Designing a minibinder against a DUF6922 domain

The surface our binder covers is formed mainly by two helical stretches of the target, where aromatic and aliphatic side chains lie among charged groups and amides. The target is a DUF6922 domain-containing protein from the Microgenomates group, and the binder has 85 residues. Every complex here is a computer model, so structures and binding outcomes alike are predicted, not measured.

Here is the target: MNDLKLPLELHKYFWDVRIDQMNIQEKSSFVISRILEHGDIPDYRWLIQQYGKPEIIRVIKTSANISPKTANAFCVQWEIPREDVRCLQPGFLNPQNSTFNI

And here is the starting binder: SEIGEAFIKILREILKEFGFDELAKKVEKLSPEDAEFIAVYLLGDDEGYSEEEKKEIKKLGERFASEDFPPKVLERIIERVRRVL

Here is the predicted structure of the unmutated complex.
Amino acid sequence: MNDLKLPLELHKYFWDVRIDQMNIQEKSSFVISRILEHGDIPDYRWLIQQYGKPEIIRVIKTSANISPKTANAFCVQWEIPREDVRCLQPGFLNPQNSTFNI
Amino acid sequence: SEIGEAFIKILREILKEFGFDELAKKVEKLSPEDAEFIAVYLLGDDEGYSEEEKKEIKKLGERFASEDFPPKVLERIIERVRRVL
Repeated sequence: MNDLKLPLELHKYFWDVRIDQMNIQEKSSFVISRILEHGDIPDYRWLIQQYGKPEIIRVIKTSANISPKTANAFCVQWEIPREDVRCLQPGFLNPQNSTFNI
Repeated sequence: SEIGEAFIKILREILKEFGFDELAKKVEKLSPEDAEFIAVYLLGDDEGYSEEEKKEIKKLGERFASEDFPPKVLERIIERVRRVL
């Protein structure tokens, strides 16, 4: 199923954007990250049907917008090597690898 | 322990409902003793435990809560634990 617009039941997860201005094909990383982090069972089902598992895995590997514990869960479930996942690498969220001190 | 085994059952059921069958398999490897301590942590009532056990409860509970579940999954686990146990 490939929806052209974000289904109404998912609008609650996008409190910080103008949904009528959001292209869910262009903003796939944002949409996927938000639903992986906050979604319930039917939302995960929609996500897989909308984008497919390969695109979701690509987003898991690259996103700065999912927590390590969400990433870990999918690494176990979908056998994603942790070394491929940027948010699980040493220092990704550590200020010493940015402009801030610990 | 009876509490620990009940907690493992709850974890398995919720994880399978969310489609995390592989994660559910790893959860089944929890010892009933560790599972009891995690459940006690989630209930927030460690009365009747020694100070050494309270330290372990905190350690295991914090690790569990921080590592392996999207927030909605953890919320559902806590809700079910508090309702059933």

At the outset, the binder's F18 rests against target D40, I41 and Y44, and its F20 against Y44, A73, F74 and Q77. The backbone of binder residues 19 and 21 to 23 hydrogen-bonds to target Q77, while binder R76 forms a salt bridge with target D40. All mutations are in the binder, and each trial starts from the best design so far.

We begin with D68N, a variant predicted to bind the target better than the starting design. In the loop before the binder's fifth helix, D68 only grazes target K69 and A73. Asparagine settles against target K69 and N72 and hydrogen-bonds to N72, perhaps because an amide can donate a bond as well as accept one. Binder E17 also gains contact with target I41. We keep D68N.

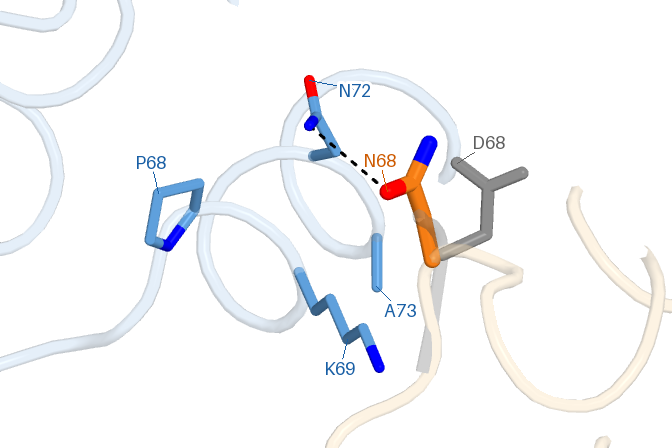
D68N near target P68, K69, N72 and A73, with the old side chain gray, the new one orange and the target's residues blue. Here and below, any dashes link polar atoms that lie close in one sampled model; the description keeps to bonds found in a majority of the models.

If G4A/K16E/D45A/E79K goes ahead, the best design so far is expected to remain much the better binder. None of these positions, spread over the first helix, a loop and the fifth helix, has a lasting target contact, yet the variant cannot be placed reliably on the target. The contacts offer no explanation.

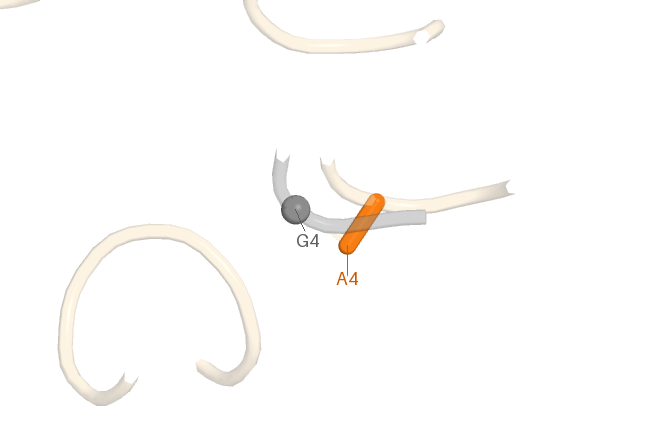
G4A, with no target residue near enough to draw.

Where E79K is made alone, predicted affinity drops sharply, and no dependable complex emerges. So this charge reversal in the fifth helix is damaging by itself, although binder E79 makes no regular contact with the target. It may disturb the binder's own electrostatics.

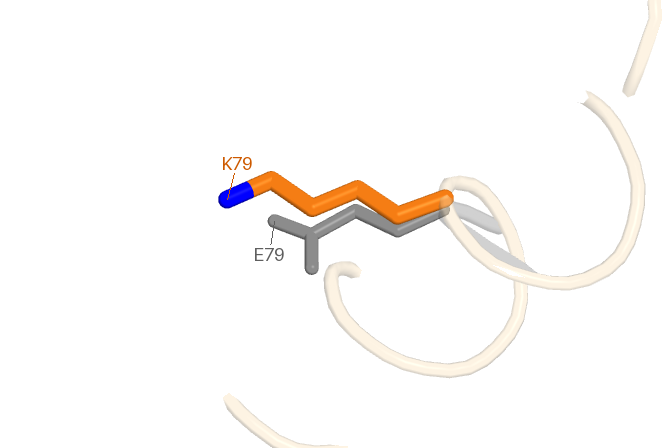
E79K, with no target residue close enough to show.

Carrying K26I/F69Q/P71H/R76H, the binder is predicted to bind far worse than the best design so far, and its position becomes uncertain. Beforehand, K26 leans on target V76, F69 brushes target K69, P71 brushes E37 and T70, and R76 pairs with D40. Histidine, shorter and mostly neutral, would struggle to preserve that salt bridge, but we cannot single out one mutation.

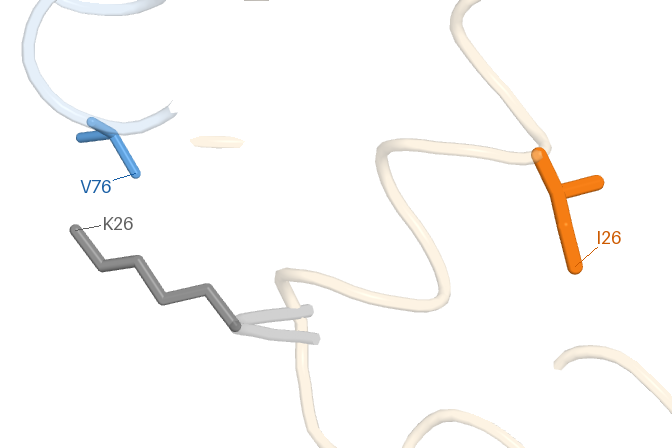
K26I beside target V76.

The I14V mutant should, by prediction, bind about as well as the best design so far. Neither side chain at this first-helix position holds a contact with the target. The binder shifts its seating without a clear benefit, so isoleucine stays for now.

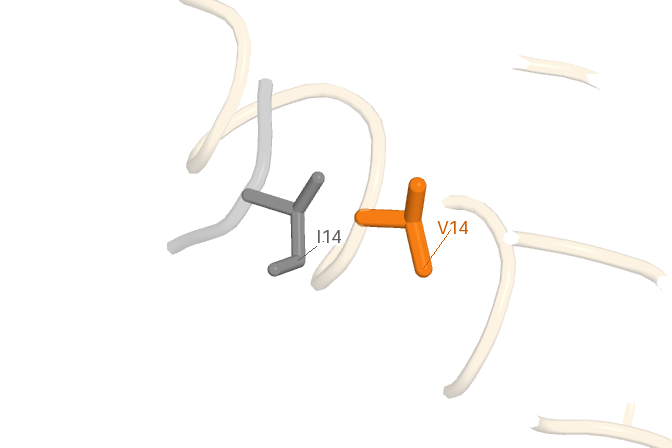
I14V, with no target residue within drawing range.

The F20L/L60Y/N68L/P70N variant probably binds far worse, and the model finds no convincing arrangement for it. L60, in the fourth helix, has no regular target contact, but the other three are interface loop residues. We lose the ring of F20, the amide that bonds to target N72, and the proline lying against target T70 and A73. Any of these could matter.

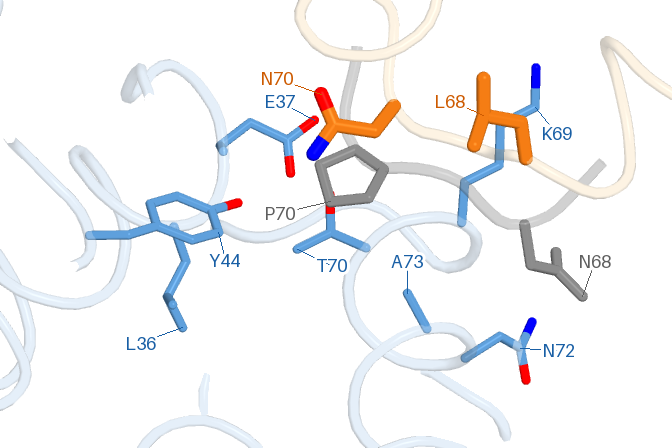
P70N and N68L, with target residues including K69, T70, N72 and A73.

If F20R goes ahead, the best design so far is predicted to bind far more strongly than the variant, whose placement is unreliable. F20 sits in the loop after the first helix, among target Y44, A73, F74 and Q77. Arginine would bring a charge into that largely nonpolar patch, which is probably costly.

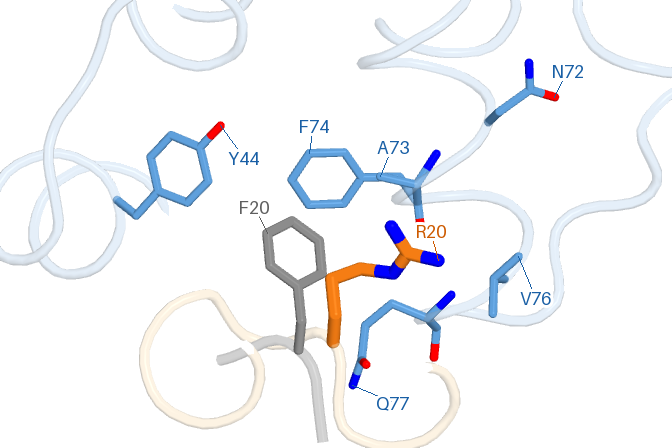
F20R among target Y44, N72, A73, F74, V76 and Q77.

Where F20L is made alone, computed affinity also falls steeply, leaving no trustworthy complex. Leucine is hydrophobic, but smaller and not flat, so with the surrounding loop unchanged it may fill the space beside target Y44 and F74 poorly.

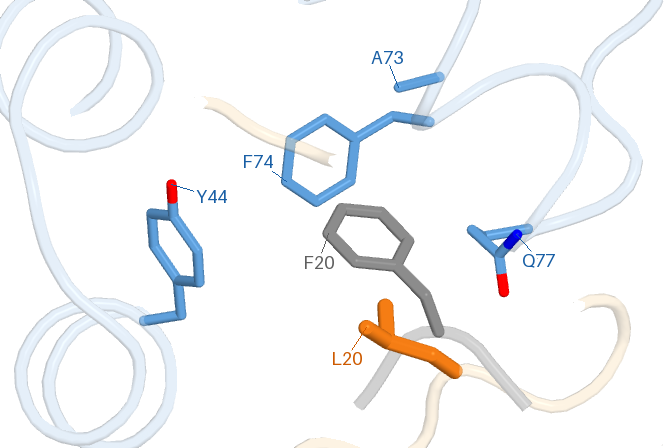
F20L with target Y44, A73, F74 and Q77.

Carrying F69Y, the binder is predicted to bind far better than the best design so far. Both rings at this loop position merely skim target K69, so the contacts do not explain the gain. The added hydroxyl might help steady the binder's loop. F69Y joins D68N.

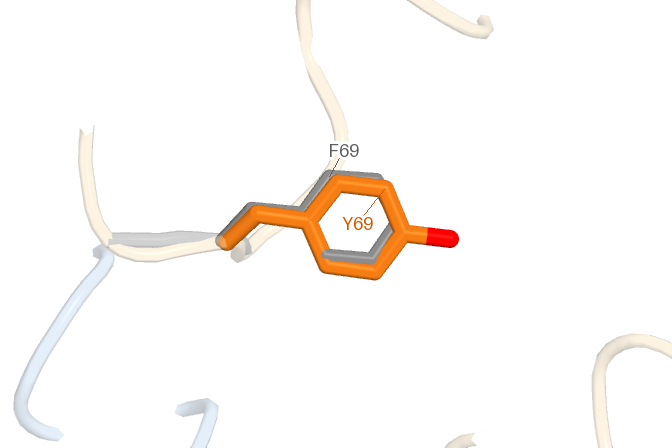
F69Y, with no target residue near enough to appear.

The E17D/F20L/N68L/P70I mutant is expected to bind much less avidly than the best design so far, and it has no well-defined place on the target. It shortens the side chain touching target I41, removes the ring beside Y44 and F74, and replaces the loop residues that cover K69, T70, N72 and A73. With F20L already harmful alone, we learn little about the other mutations.

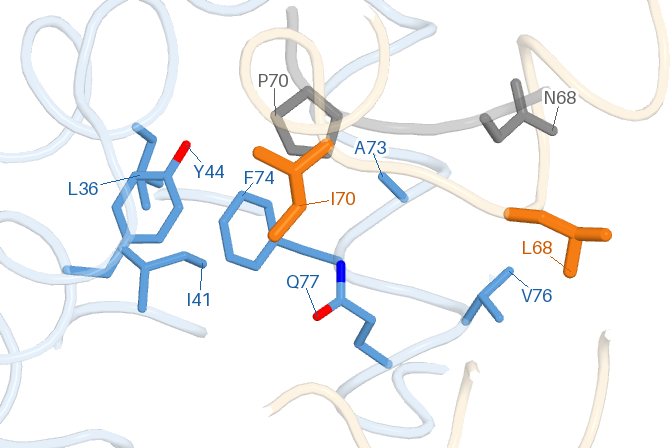
P70I and N68L, with target residues including Y44, A73, F74 and V76.

The F20L variant, now made with Y69 present, is again predicted to bind far worse, with no credible complex. Tyrosine in the other loop apparently cannot make up for losing the ring against target Y44, A73, F74 and Q77.

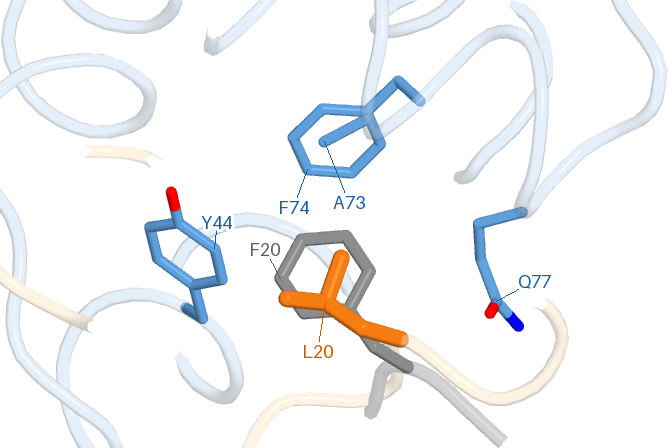
F20L beside target Y44, A73, F74 and Q77.

If G19V goes ahead, the best design so far is expected to stay well ahead as a binder, and the model cannot settle where the variant sits. G19 hydrogen-bonds to target Q77 through its backbone. Branched valine restricts the backbone and needs room, which this loop may lack with F20 next door.

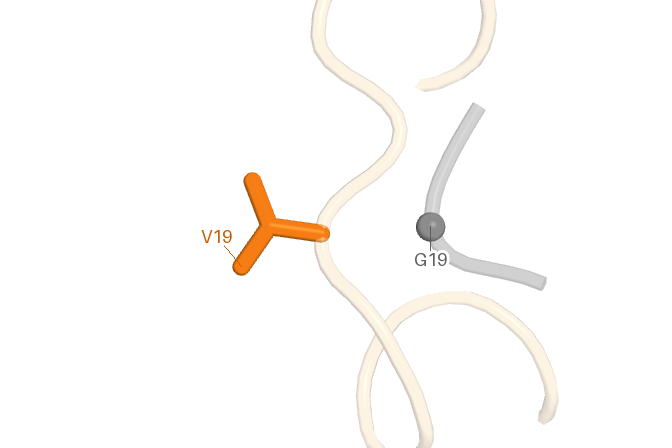
G19V, with no target residue close enough to draw.

Where I14V/K16E/G19V/F20L is made, predicted affinity climbs. V19 retains the backbone bond to target Q77 and adds nonpolar contact with R45 and I48. L20 still meets F74 and Q77, though no longer Y44 or A73, and the backbone of binder E17 gains a hydrogen bond to target R45. Positions 14 and 16 remain without lasting target contacts.

Remember that G19V and F20L are each very damaging alone. Perhaps the smaller leucine makes room for valine, whose new contacts compensate for the missing ring. But I14V and K16E come along too, so we cannot credit that pair alone. All four are carried forward.

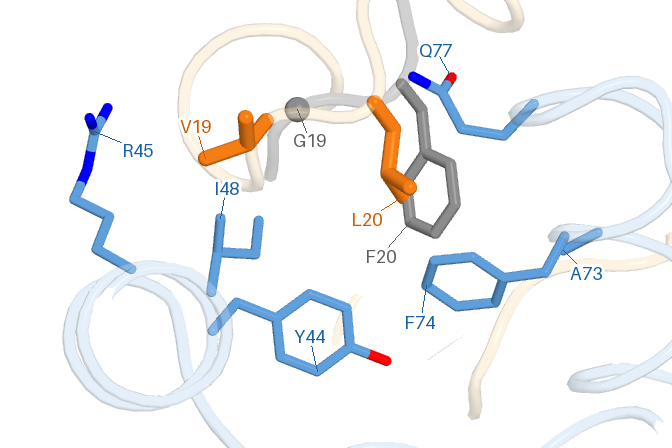
F20L and G19V with target Y44, R45, I48, A73, F74 and Q77.

Carrying Y69W, the binder is predicted to bind far worse than the best design so far and cannot be positioned with confidence. Y69 only skims target K69, so contacts tell us little. Tryptophan lacks the hydroxyl and may be too bulky for this loop.

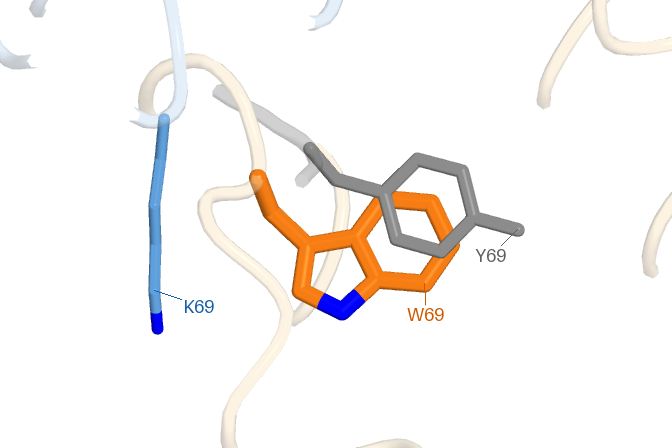
Y69W near target K69.

The L20I mutant should bind much less avidly than the best design so far, according to a model that finds no secure fit. L20 nestles against target F74 and Q77. Isoleucine is the same size but branches closer to the backbone, which suggests that shape matters here.

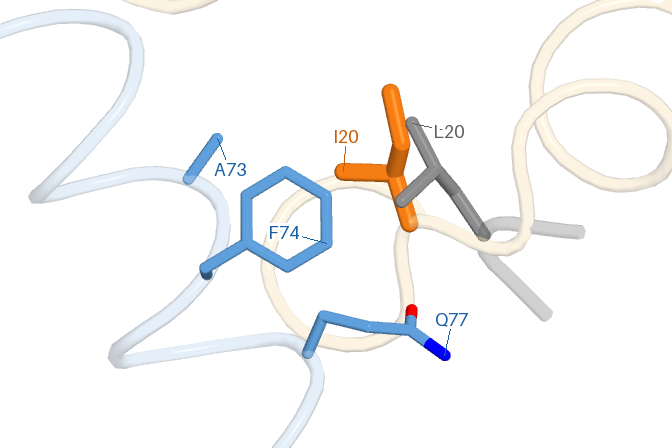
L20I with target A73, F74 and Q77.

The V19G variant is predicted to bind worse than the best design so far. Glycine gives up valine's contacts with target R45 and I48, and the backbone bond to Q77 fades to a glancing touch. This isolates a contribution from valine in the remodelled loop, so V19 stays.

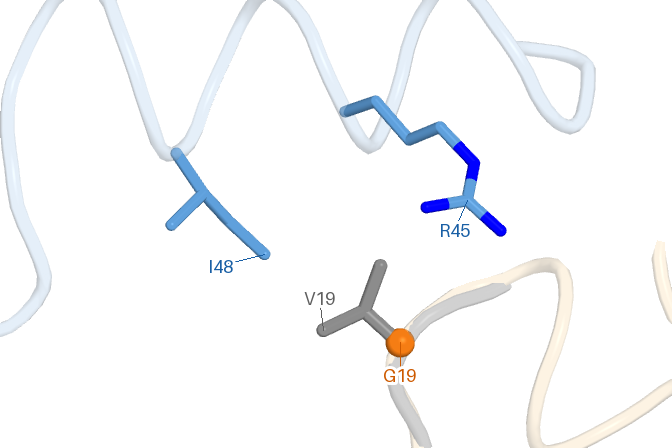
V19G with target R45 and I48.

The best design overall is therefore I14V/K16E/G19V/F20L/D68N/F69Y. It is predicted to bind far better than the start, with a confidently modelled interface.

Its sequence is: SEIGEAFIKILREVLEEFVLDELAKKVEKLSPEDAEFIAVYLLGDDEGYSEEEKKEIKKLGERFASENYPPKVLERIIERVRRVL

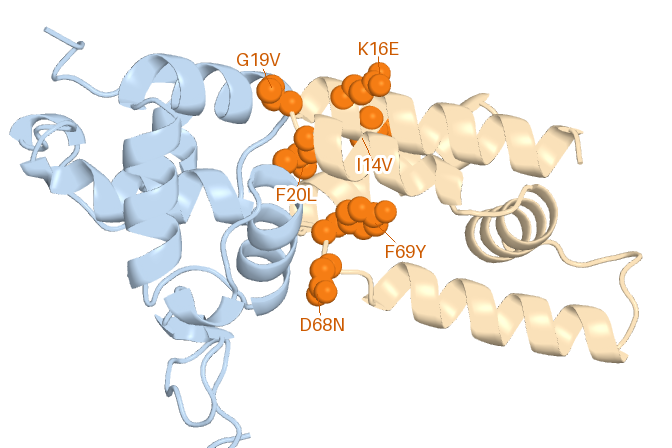
The final complex, with the target pale blue, the binder pale orange and the side chains that differ from the start as orange spheres.

So what does this target want? The predictions favor a hydrophobic stretch at binder positions 18 to 20: phenylalanine against target I41 and Y44, valine against R45 and I48, and leucine against F74. That valine and leucine are favored together, in a design also carrying V14 and E16. Around them, backbone hydrogen bonds hold target Q77 and R45, while binder L23 and K26 cover target V76.

In the other loop, the predictions favor asparagine at 68, beside target K69 and N72, and tyrosine at 69. The best design also retains P70 against target T70 and A73 and the salt bridge from R76 to target D40, though neither is tested alone. The models argue against arginine or isoleucine at 20, tryptophan at 69, lysine at 79, and introducing either G19V or F20L by itself.